Biochemist: The target is a bacterial DUF3052 domain-containing protein: MPKPAGYSGKPLWQKLGLKPGMSCLPLNSPGPYQALVDGAQDIDFVEKGPADLVHLFCPLRADLEAGIGPALAHVSPGGMLWVSWPKKSSALFRDLTEDMLREIILPTGWVDVKVCAVDSDWSGLKFLRRKTR

The starting binder is a nanobody, numbered sequentially along its chain: QVQLVESGGGLVQAGGTLKLSCAASGSISGIYEMAWYRQAPGKQRELVASIDYFGTTEYADSVKGRFTISKDNAENTLYLRMNSLKPEDTAVYYCKAEAPDDDDLYDYWGQGTQVTVSS

Co-folded model of the target and the binder:
């Protein structure tokens, strides 16, 4: 059987936190998103928000700067944002680093809580909206 | 898991100065915000000051101009410099850190340090 992404042996949909009944909005996916999350059951893949899980793919820093505002607007209350960018080892890598994700996203009030590999070319970082005091 | 240990509390005369420290250890790379809270006898715990990842600070109105929060990222230590202390500042002071753990965000608290301001 083909090995799932990452070292845990878990399929990507499980690492992302997809669960039955959730809505999912992929944004700028480099290929068929549902193939990446093959095996997920009872997921409502939508073309616009609100969605329980929004997954934004950014090849470049400029893509993240332009895309983050709209992406966050699509996340339903209590939902999560995944942002993916090319691994430094990938031929797709240009200028966007993990630290730059934090630089751009943390000021919005969303904080990173988990990293995982999406596939051989892409990393992902999970963000949750910061709790208010 | 983040562990927080406060120090620097004590007894001081009104008008005096104290500097509190909070040493952070454990899985500290993900700390988004640190803060000082205080709780006086018979009262609810209240925010005194906070400082976020970018160094942006926030203060309770009752301490503005008298207290200064800061952090030393190299030492993973949070500070609260308290000037012009008043008897009303008497409380147990708690350090808090907001950080990710196990796919979620959690608040971590220290055990507290007593500050007593005599008139």
């Amino acid at each position: 059987m083909p090995k799932p992404a990452g070292y845990s042996g878990k399929p990507l949909w499980q690492k992302l936190g997809l669960k039955p009944g959730m809505s999912c909005l992929p944004l700028n996916s480099p290929g068929p998103y549902q193939a990446l999350v093959d095996g997920a059951q009872d997921i409502d893949f939508v073309e616009k928000g609100p969605a329980d899980l929004v997954h934004l793919f950014c090849p470049l820093r400029a893509d993240l700067e332009a895309g983050i505002g709209p992406a966050l607007a699509h996340v339903s209350p209590g939902g999560m944002l995944w942002v993916s960018w090319p691994k430094k080892s990938s031929a797709l890598f240009r200028d966007l680093t993990e630290d730059m994700l934090r630089e751009i996203i943390l000021p919005t009030g969303w904080v990173d809580v988990k990293v995982c590999a999406v596939d051989s070319d892409w990393s992902g970082l999970k963000f949750l909206r910061r709790k208010t005091r | 898991q983040v562990q927080l240990v406060e120090s620097g509390g004590g007894l001081v005369q009104a008008g005096g100065t104290l500097k509190l420290s909070c040493a952070a250890s454990g899985s500290i790379s993900g700390i988004y915000e640190m803060a000082w809270y205080r709780q006086a006898p018979g009262k609810q715990r209240e925010l005194v000051a906070s400082i976020d990842y970018f160094g942006t600070t926030e203060y309770a109105d009752s301490v503005k101009g008298r207290f200064t929060i800061s952090k030393d990222n190299a030492e993973n230590t949070l500070y609260l410099r308290m000037n012009s202390l008043k008897p009303e500042d008497t409380a147990v002071y708690y350090c808090k850190a907001e950080a990710p753990d196990d796919d979620d965000l959690y608040d971590y608290w220290g055990q507290g340090t007593q500050v007593t301001v005599s008139s």

Structural biologist: Every structure and outcome here reflects a computer model's view of the interface rather than a measurement.

Biochemist: Is Y53F/E58K, in the binder's CDR2, likely to gain or lose affinity?

Structural biologist: It is predicted to lose affinity. It removes a hydroxyl and reverses a charge, but neither it nor the starting design docks reliably, so contacts cannot explain why.

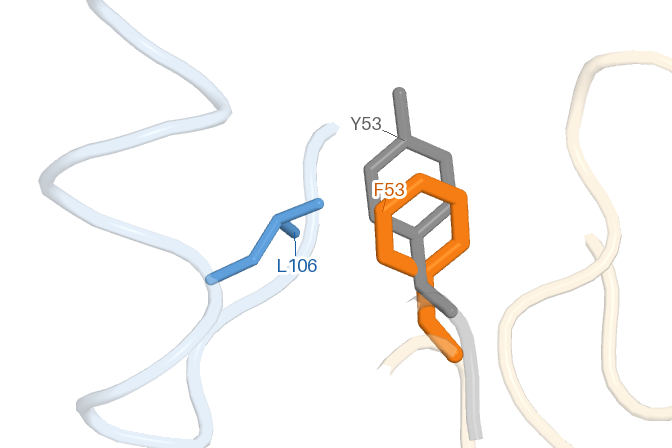
Y53F near target L106, with the old side chain gray, the new one orange and target residues blue. In every panel, a dashed line is a polar contact in that particular model; the text follows the consensus of the predictions, so the two can differ.

Biochemist: Would Y53F alone outcompete the starting design?

Structural biologist: No, it is expected to lose. Removing the hydroxyl is unfavorable by itself, though there is still no trustworthy pose to interpret. The starting design remains the incumbent.

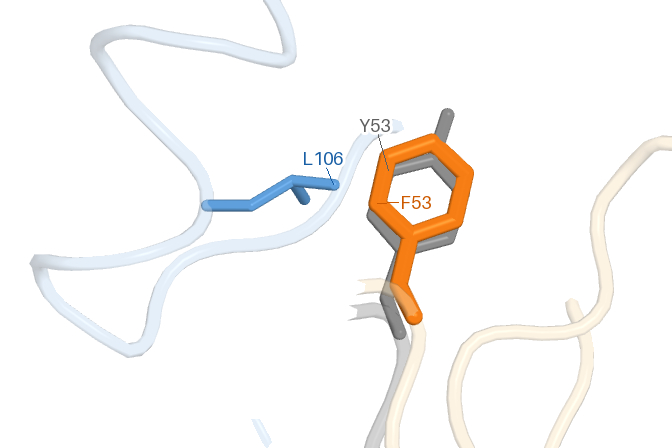
Y53F alone, near target L106.

Biochemist: Is D103G/L105R, in CDR3, going to bind worse?

Structural biologist: No, better in the prediction, and it becomes the incumbent. A defined pose emerges, with the backbone of binder G103 hydrogen-bonding to target K126. Binder R105 lies against target V111, L128 and K131 and hydrogen-bonds to the R129 backbone. Arginine's long stem and polar tip seem suited to this mixed surface, but either mutation could be responsible.

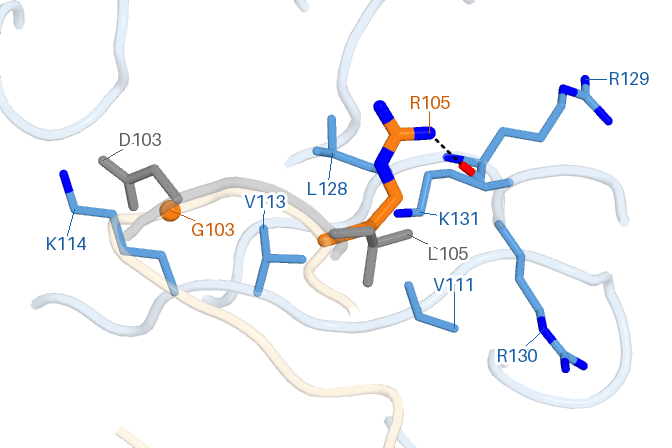
D103G/L105R with target V111, L128, R129 and K131.

Biochemist: Would P100Y, also in CDR3, make a stronger or weaker candidate?

Structural biologist: Far weaker, as modelled. The proline rests on target V113, and with tyrosine no reliable pose remains. The loop may need proline's compactness or rigidity.

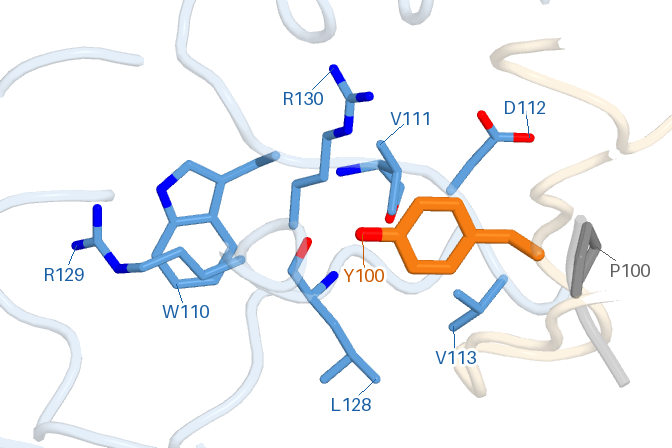
P100Y laid onto the incumbent's pose, near target V113 and L128.

Biochemist: Would one anticipate poorer binding from D104E in that loop?

Structural biologist: Yes, much poorer binding is predicted. The aspartate only grazes target V113 and L128, yet lengthening it by one carbon, with the same charge, leaves the docking uncertain. Those faint contacts don't explain so large an effect.

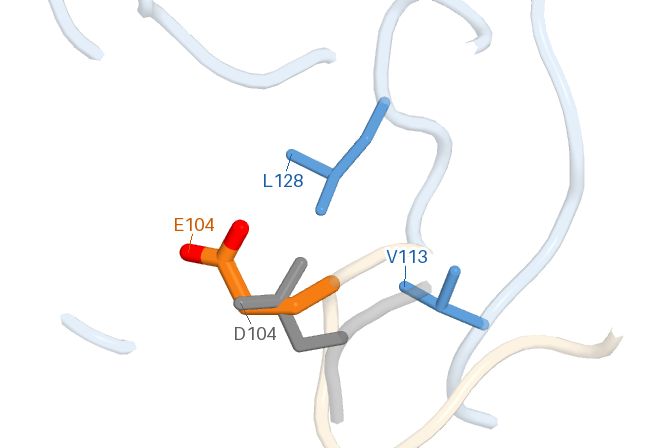
D104E laid onto the incumbent's pose, near target V113 and L128.

Biochemist: Is D107Y, further along CDR3, likely to gain or lose affinity?

Structural biologist: It is expected to lose a great deal. The aspartate has no consistent target partner, yet the tyrosine variant cannot be placed with confidence. Negative charge may help near this lysine- and arginine-rich surface, but no direct contact accounts for the loss.

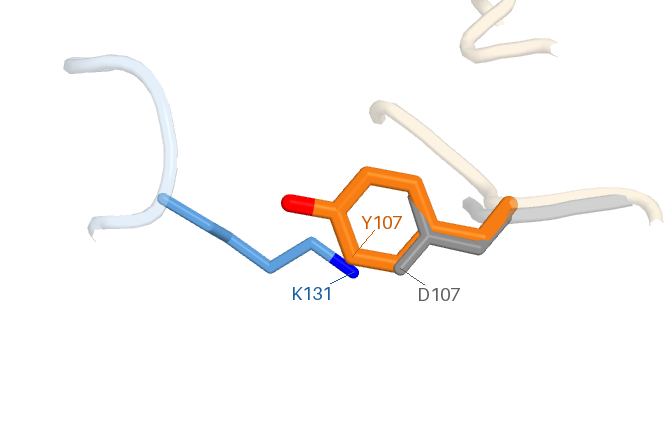
D107Y laid onto the incumbent's pose, near target K131.

Biochemist: Would S50Y, in CDR2, outcompete the incumbent?

Structural biologist: Yes, it is predicted to, and it is carried forward. Like serine, tyrosine hydrogen-bonds to target R133, but it also leans against that arginine. The added packing may outweigh the loss of binder E58's salt bridge to the same residue.

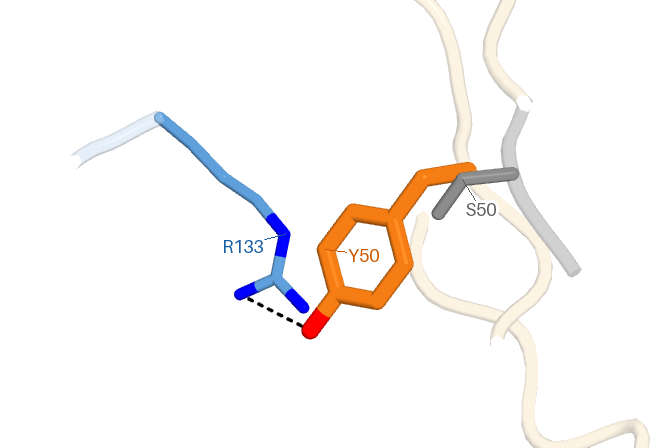
S50Y beside target R133.

Biochemist: Is F54L, also in CDR2, going to bind worse?

Structural biologist: Yes, worse by prediction. Phenylalanine covers target E103, L106 and P107, whereas leucine reaches only P107, suggesting that the ring's breadth matters. Target R130 also switches its salt bridge from binder E98 to binder D52.

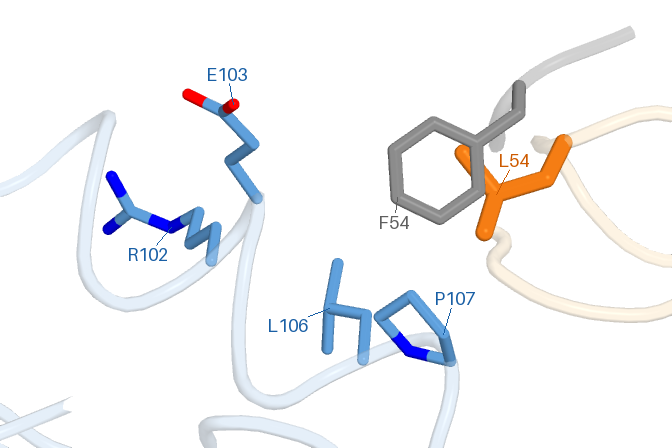
F54L with target E103, L106 and P107.

Biochemist: Would Y50N/Y53L/E98P, spanning CDR2 and CDR3, be stronger or weaker?

Structural biologist: Much weaker, as computed, and it docks differently. Binder position 50 loses its hold on target R133, and position 98 its salt bridge with target R130. Position 53 moves from target R102 and L106 to V113. The blame cannot be assigned to any one mutation.

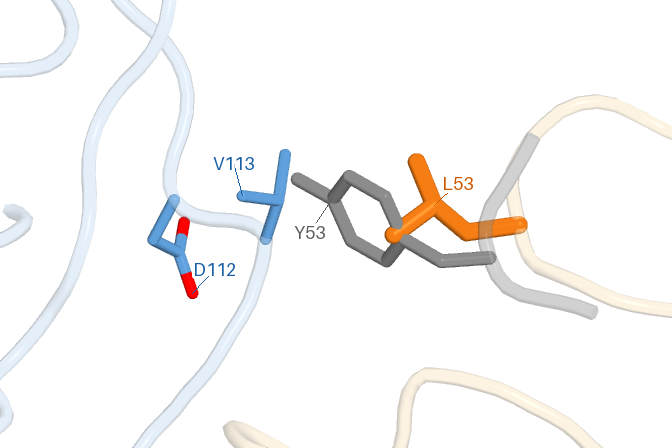
Y53L near target D112 and V113, with the old binder laid onto the new pose.

Biochemist: Would one anticipate E98Y binding less well than the incumbent?

Structural biologist: Yes, weaker binding is expected. The salt bridge with target R130 gives way to packing against R130 and K131 and a hydrogen bond to the K131 backbone. Binder Y32 and R105 gain contacts too, but apparently these don't compensate for the missing charge.

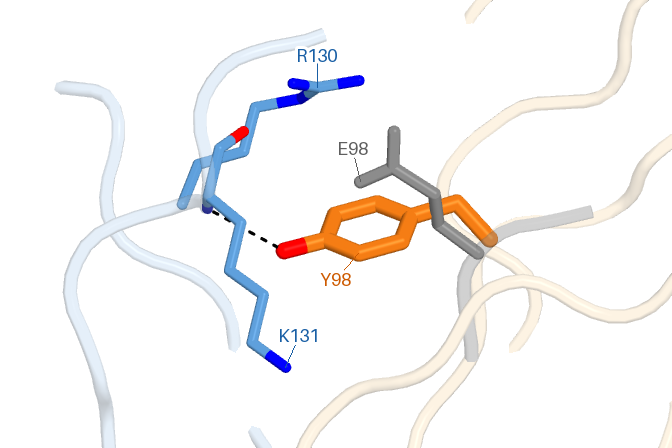
E98Y beside target R130 and K131.

Biochemist: Is Y106G, in CDR3, likely to gain or lose affinity?

Structural biologist: A gain is predicted, making this the incumbent. The tyrosine only brushes target K131 and glycine has no lasting contact, so the interface offers little explanation. Perhaps the loop settles more easily without the ring.

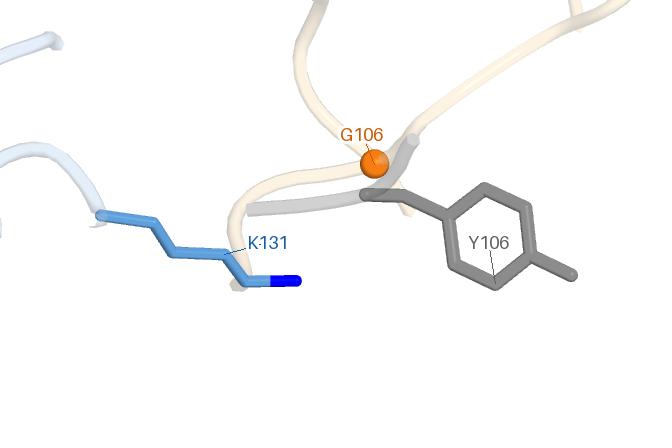
Y106G near target K131.

Biochemist: Would G30E/Y32R/D104Y, across CDR1 and CDR3, outcompete that design?

Structural biologist: No, it is expected to lose badly, with no dependable pose. In the incumbent, G30 has no steady partner, Y32 rests on target V111, and D104 skims target V113 and L128. New charges near these nonpolar residues may be costly, though the mutations' effects cannot be separated.

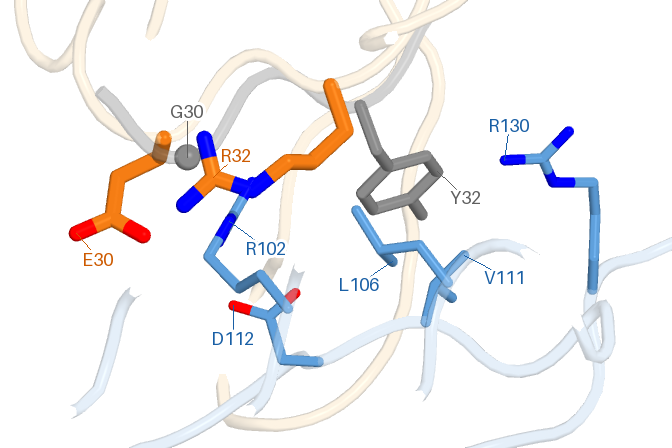
G30E/Y32R laid onto the incumbent's pose, near target V111, D112 and R130.

Biochemist: Is Y32H by itself going to bind worse?

Structural biologist: Yes, far worse in the model, and its placement becomes uncertain. Histidine's smaller, more polar ring is probably a poor partner for target V111.

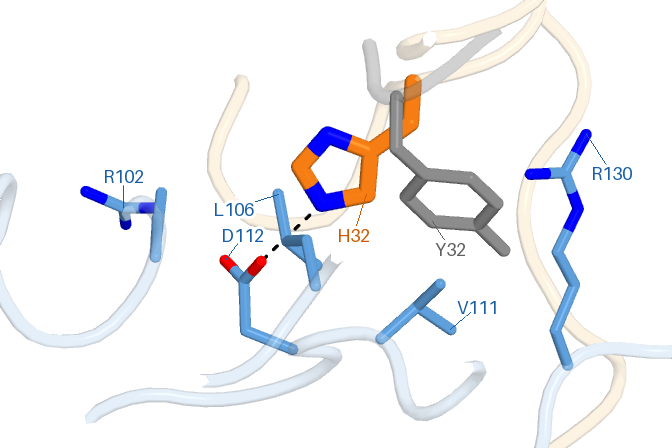
Y32H with target L106, V111 and R130.

Biochemist: Would G30V/Y32L/Y50S be a stronger or weaker candidate?

Structural biologist: Far stronger, by prediction, and it takes over as incumbent. In a shifted pose, binder V30 reaches target V113, while L32 touches target L128 and R130 as well as V111. The restored S50 still hydrogen-bonds to target R133 but no longer packs there; framework L47 now does. Binder E33 and D52 settle against target R130, while Y53 leaves target L106 and F54 leaves target E103 and P107. Aliphatic side chains plausibly fit the target's nonpolar strands better, although no mutation is isolated.

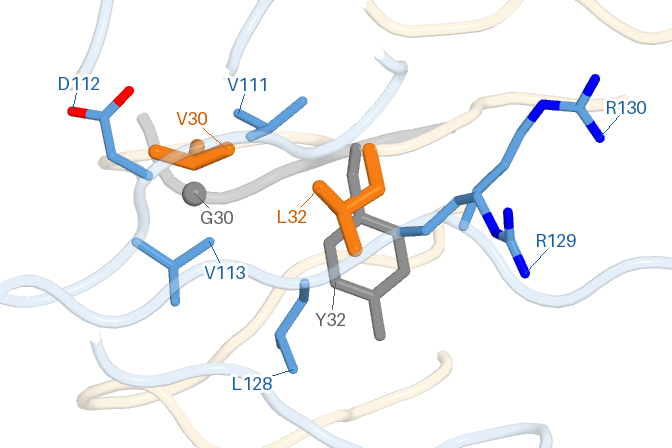
G30V/Y32L near target V111, V113, L128 and R130, with the old binder laid onto the new pose.

Biochemist: Would one anticipate weaker binding from D52N/F54Y/G103Y, in CDR2 and CDR3?

Structural biologist: Yes, much weaker binding is predicted, without a clear pose. Binder D52 loses the charge that pairs with target R130. F54, which lies on target L106, G109 and V111, gains a hydroxyl, and G103 gains bulk where its backbone bonds to target K126. Any of these could hurt.

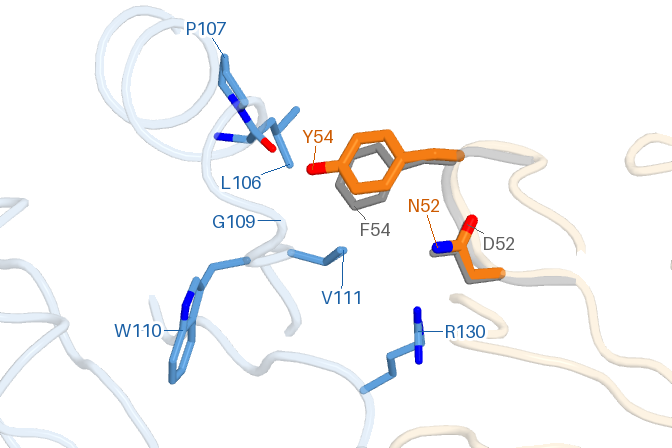
D52N/F54Y laid onto the incumbent's pose, near target L106, G109, V111 and R130.

Biochemist: Is Y53K likely to gain or lose affinity?

Structural biologist: A large loss is computed. The tyrosine now sits against target V111, and lysine leaves the docking unresolved. A positive charge probably suits neither that valine nor the basic surface around it.

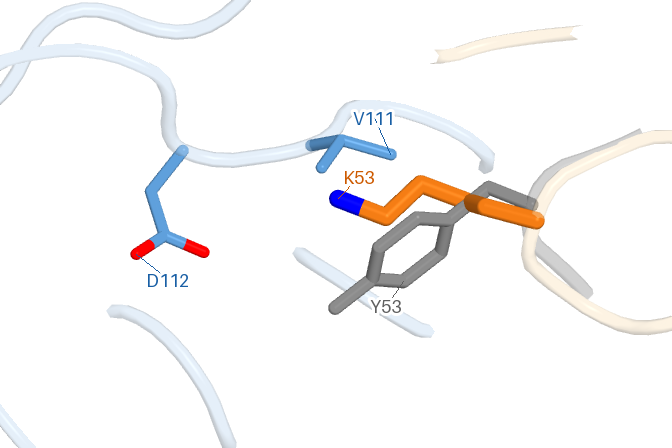
Y53K laid onto the incumbent's pose, near target V111 and D112.

Biochemist: Would D104S/R105N outcompete the incumbent?

Structural biologist: No, it is predicted to fall far behind. In the incumbent, D104 forms a salt bridge with target K126, while R105 hydrogen-bonds to the target backbone at G78, G79 and R129 and lies along G78, L128 and K131. The shorter, neutral replacements give no reliable pose, possibly because one or both anchors fail.

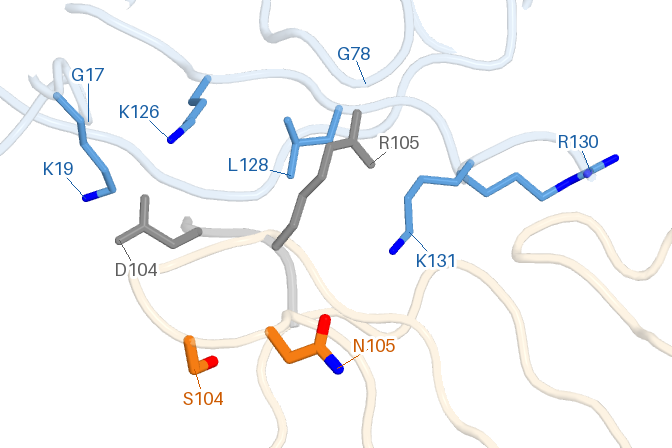
D104S/R105N laid onto the incumbent's pose, near target G78, K126, L128 and K131.

Biochemist: Is V30T going to bind worse?

Structural biologist: Yes, much worse as modelled, with no convincing pose. Threonine has nearly valine's shape but swaps a methyl for a hydroxyl, which suggests that the contact with target V113 needs to be nonpolar.

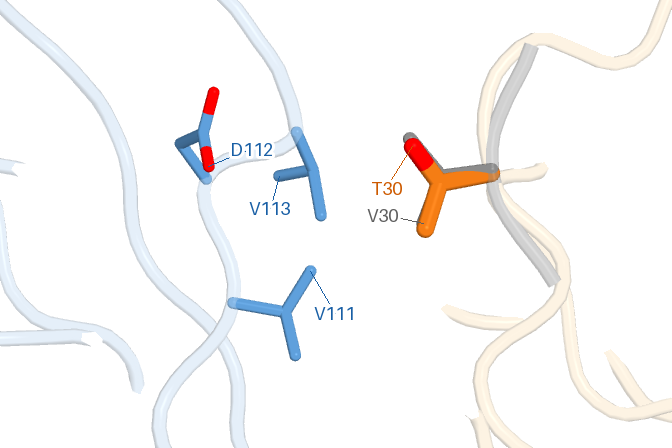
V30T laid onto the incumbent's pose, near target V111, D112 and V113.

Biochemist: Which design comes out best overall?

Structural biologist: The one carrying G30V/Y32L/D103G/L105R/Y106G, which has a confidently modelled interface and is predicted to bind far better than the start: QVQLVESGGGLVQAGGTLKLSCAASGSISVILEMAWYRQAPGKQRELVASIDYFGTTEYADSVKGRFTISKDNAENTLYLRMNSLKPEDTAVYYCKAEAPDDGDRGDYWGQGTQVTVSS

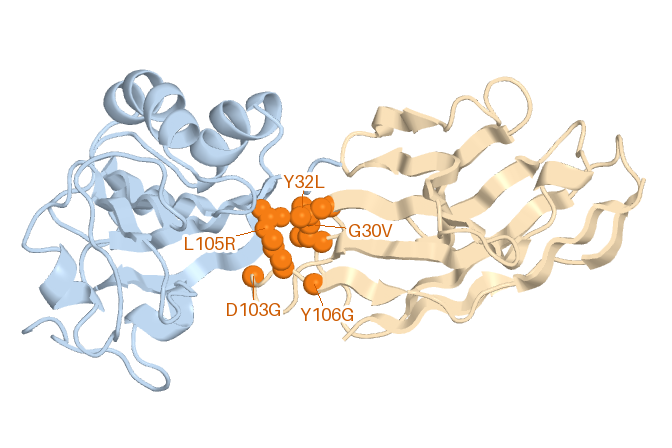
The final complex, with the target pale blue, the binder pale orange and side chains that differ from the start as orange spheres.

Biochemist: What does this target want from a binder?

Structural biologist: The predictions favor a nonpolar center bordered by acidic residues. Binder V30, L32 and P100 supply compact aliphatic side chains for target V111, V113 and L128, while aromatic Y53 and F54 together cover target V111, L106 and G109.

Around them, target R130 pairs with binder E33 and D52, and target R133 with binder E33 and E58. Binder D102, D104 and D107 meet target K114, K126 and K131, respectively, and E98 lies against target R130 and K131. Binder R105 is the positive exception, reaching the target's backbone from a loop where the favored design has glycines at 103 and 106.

The predictions argue against polar replacements at binder positions 30 and 32, lysine at 53, leucine at 54, a bulky ring at 100, and replacing the acids at 98, 104 or 107. Even conservative mutations such as V30T and D104E are predicted to be very costly.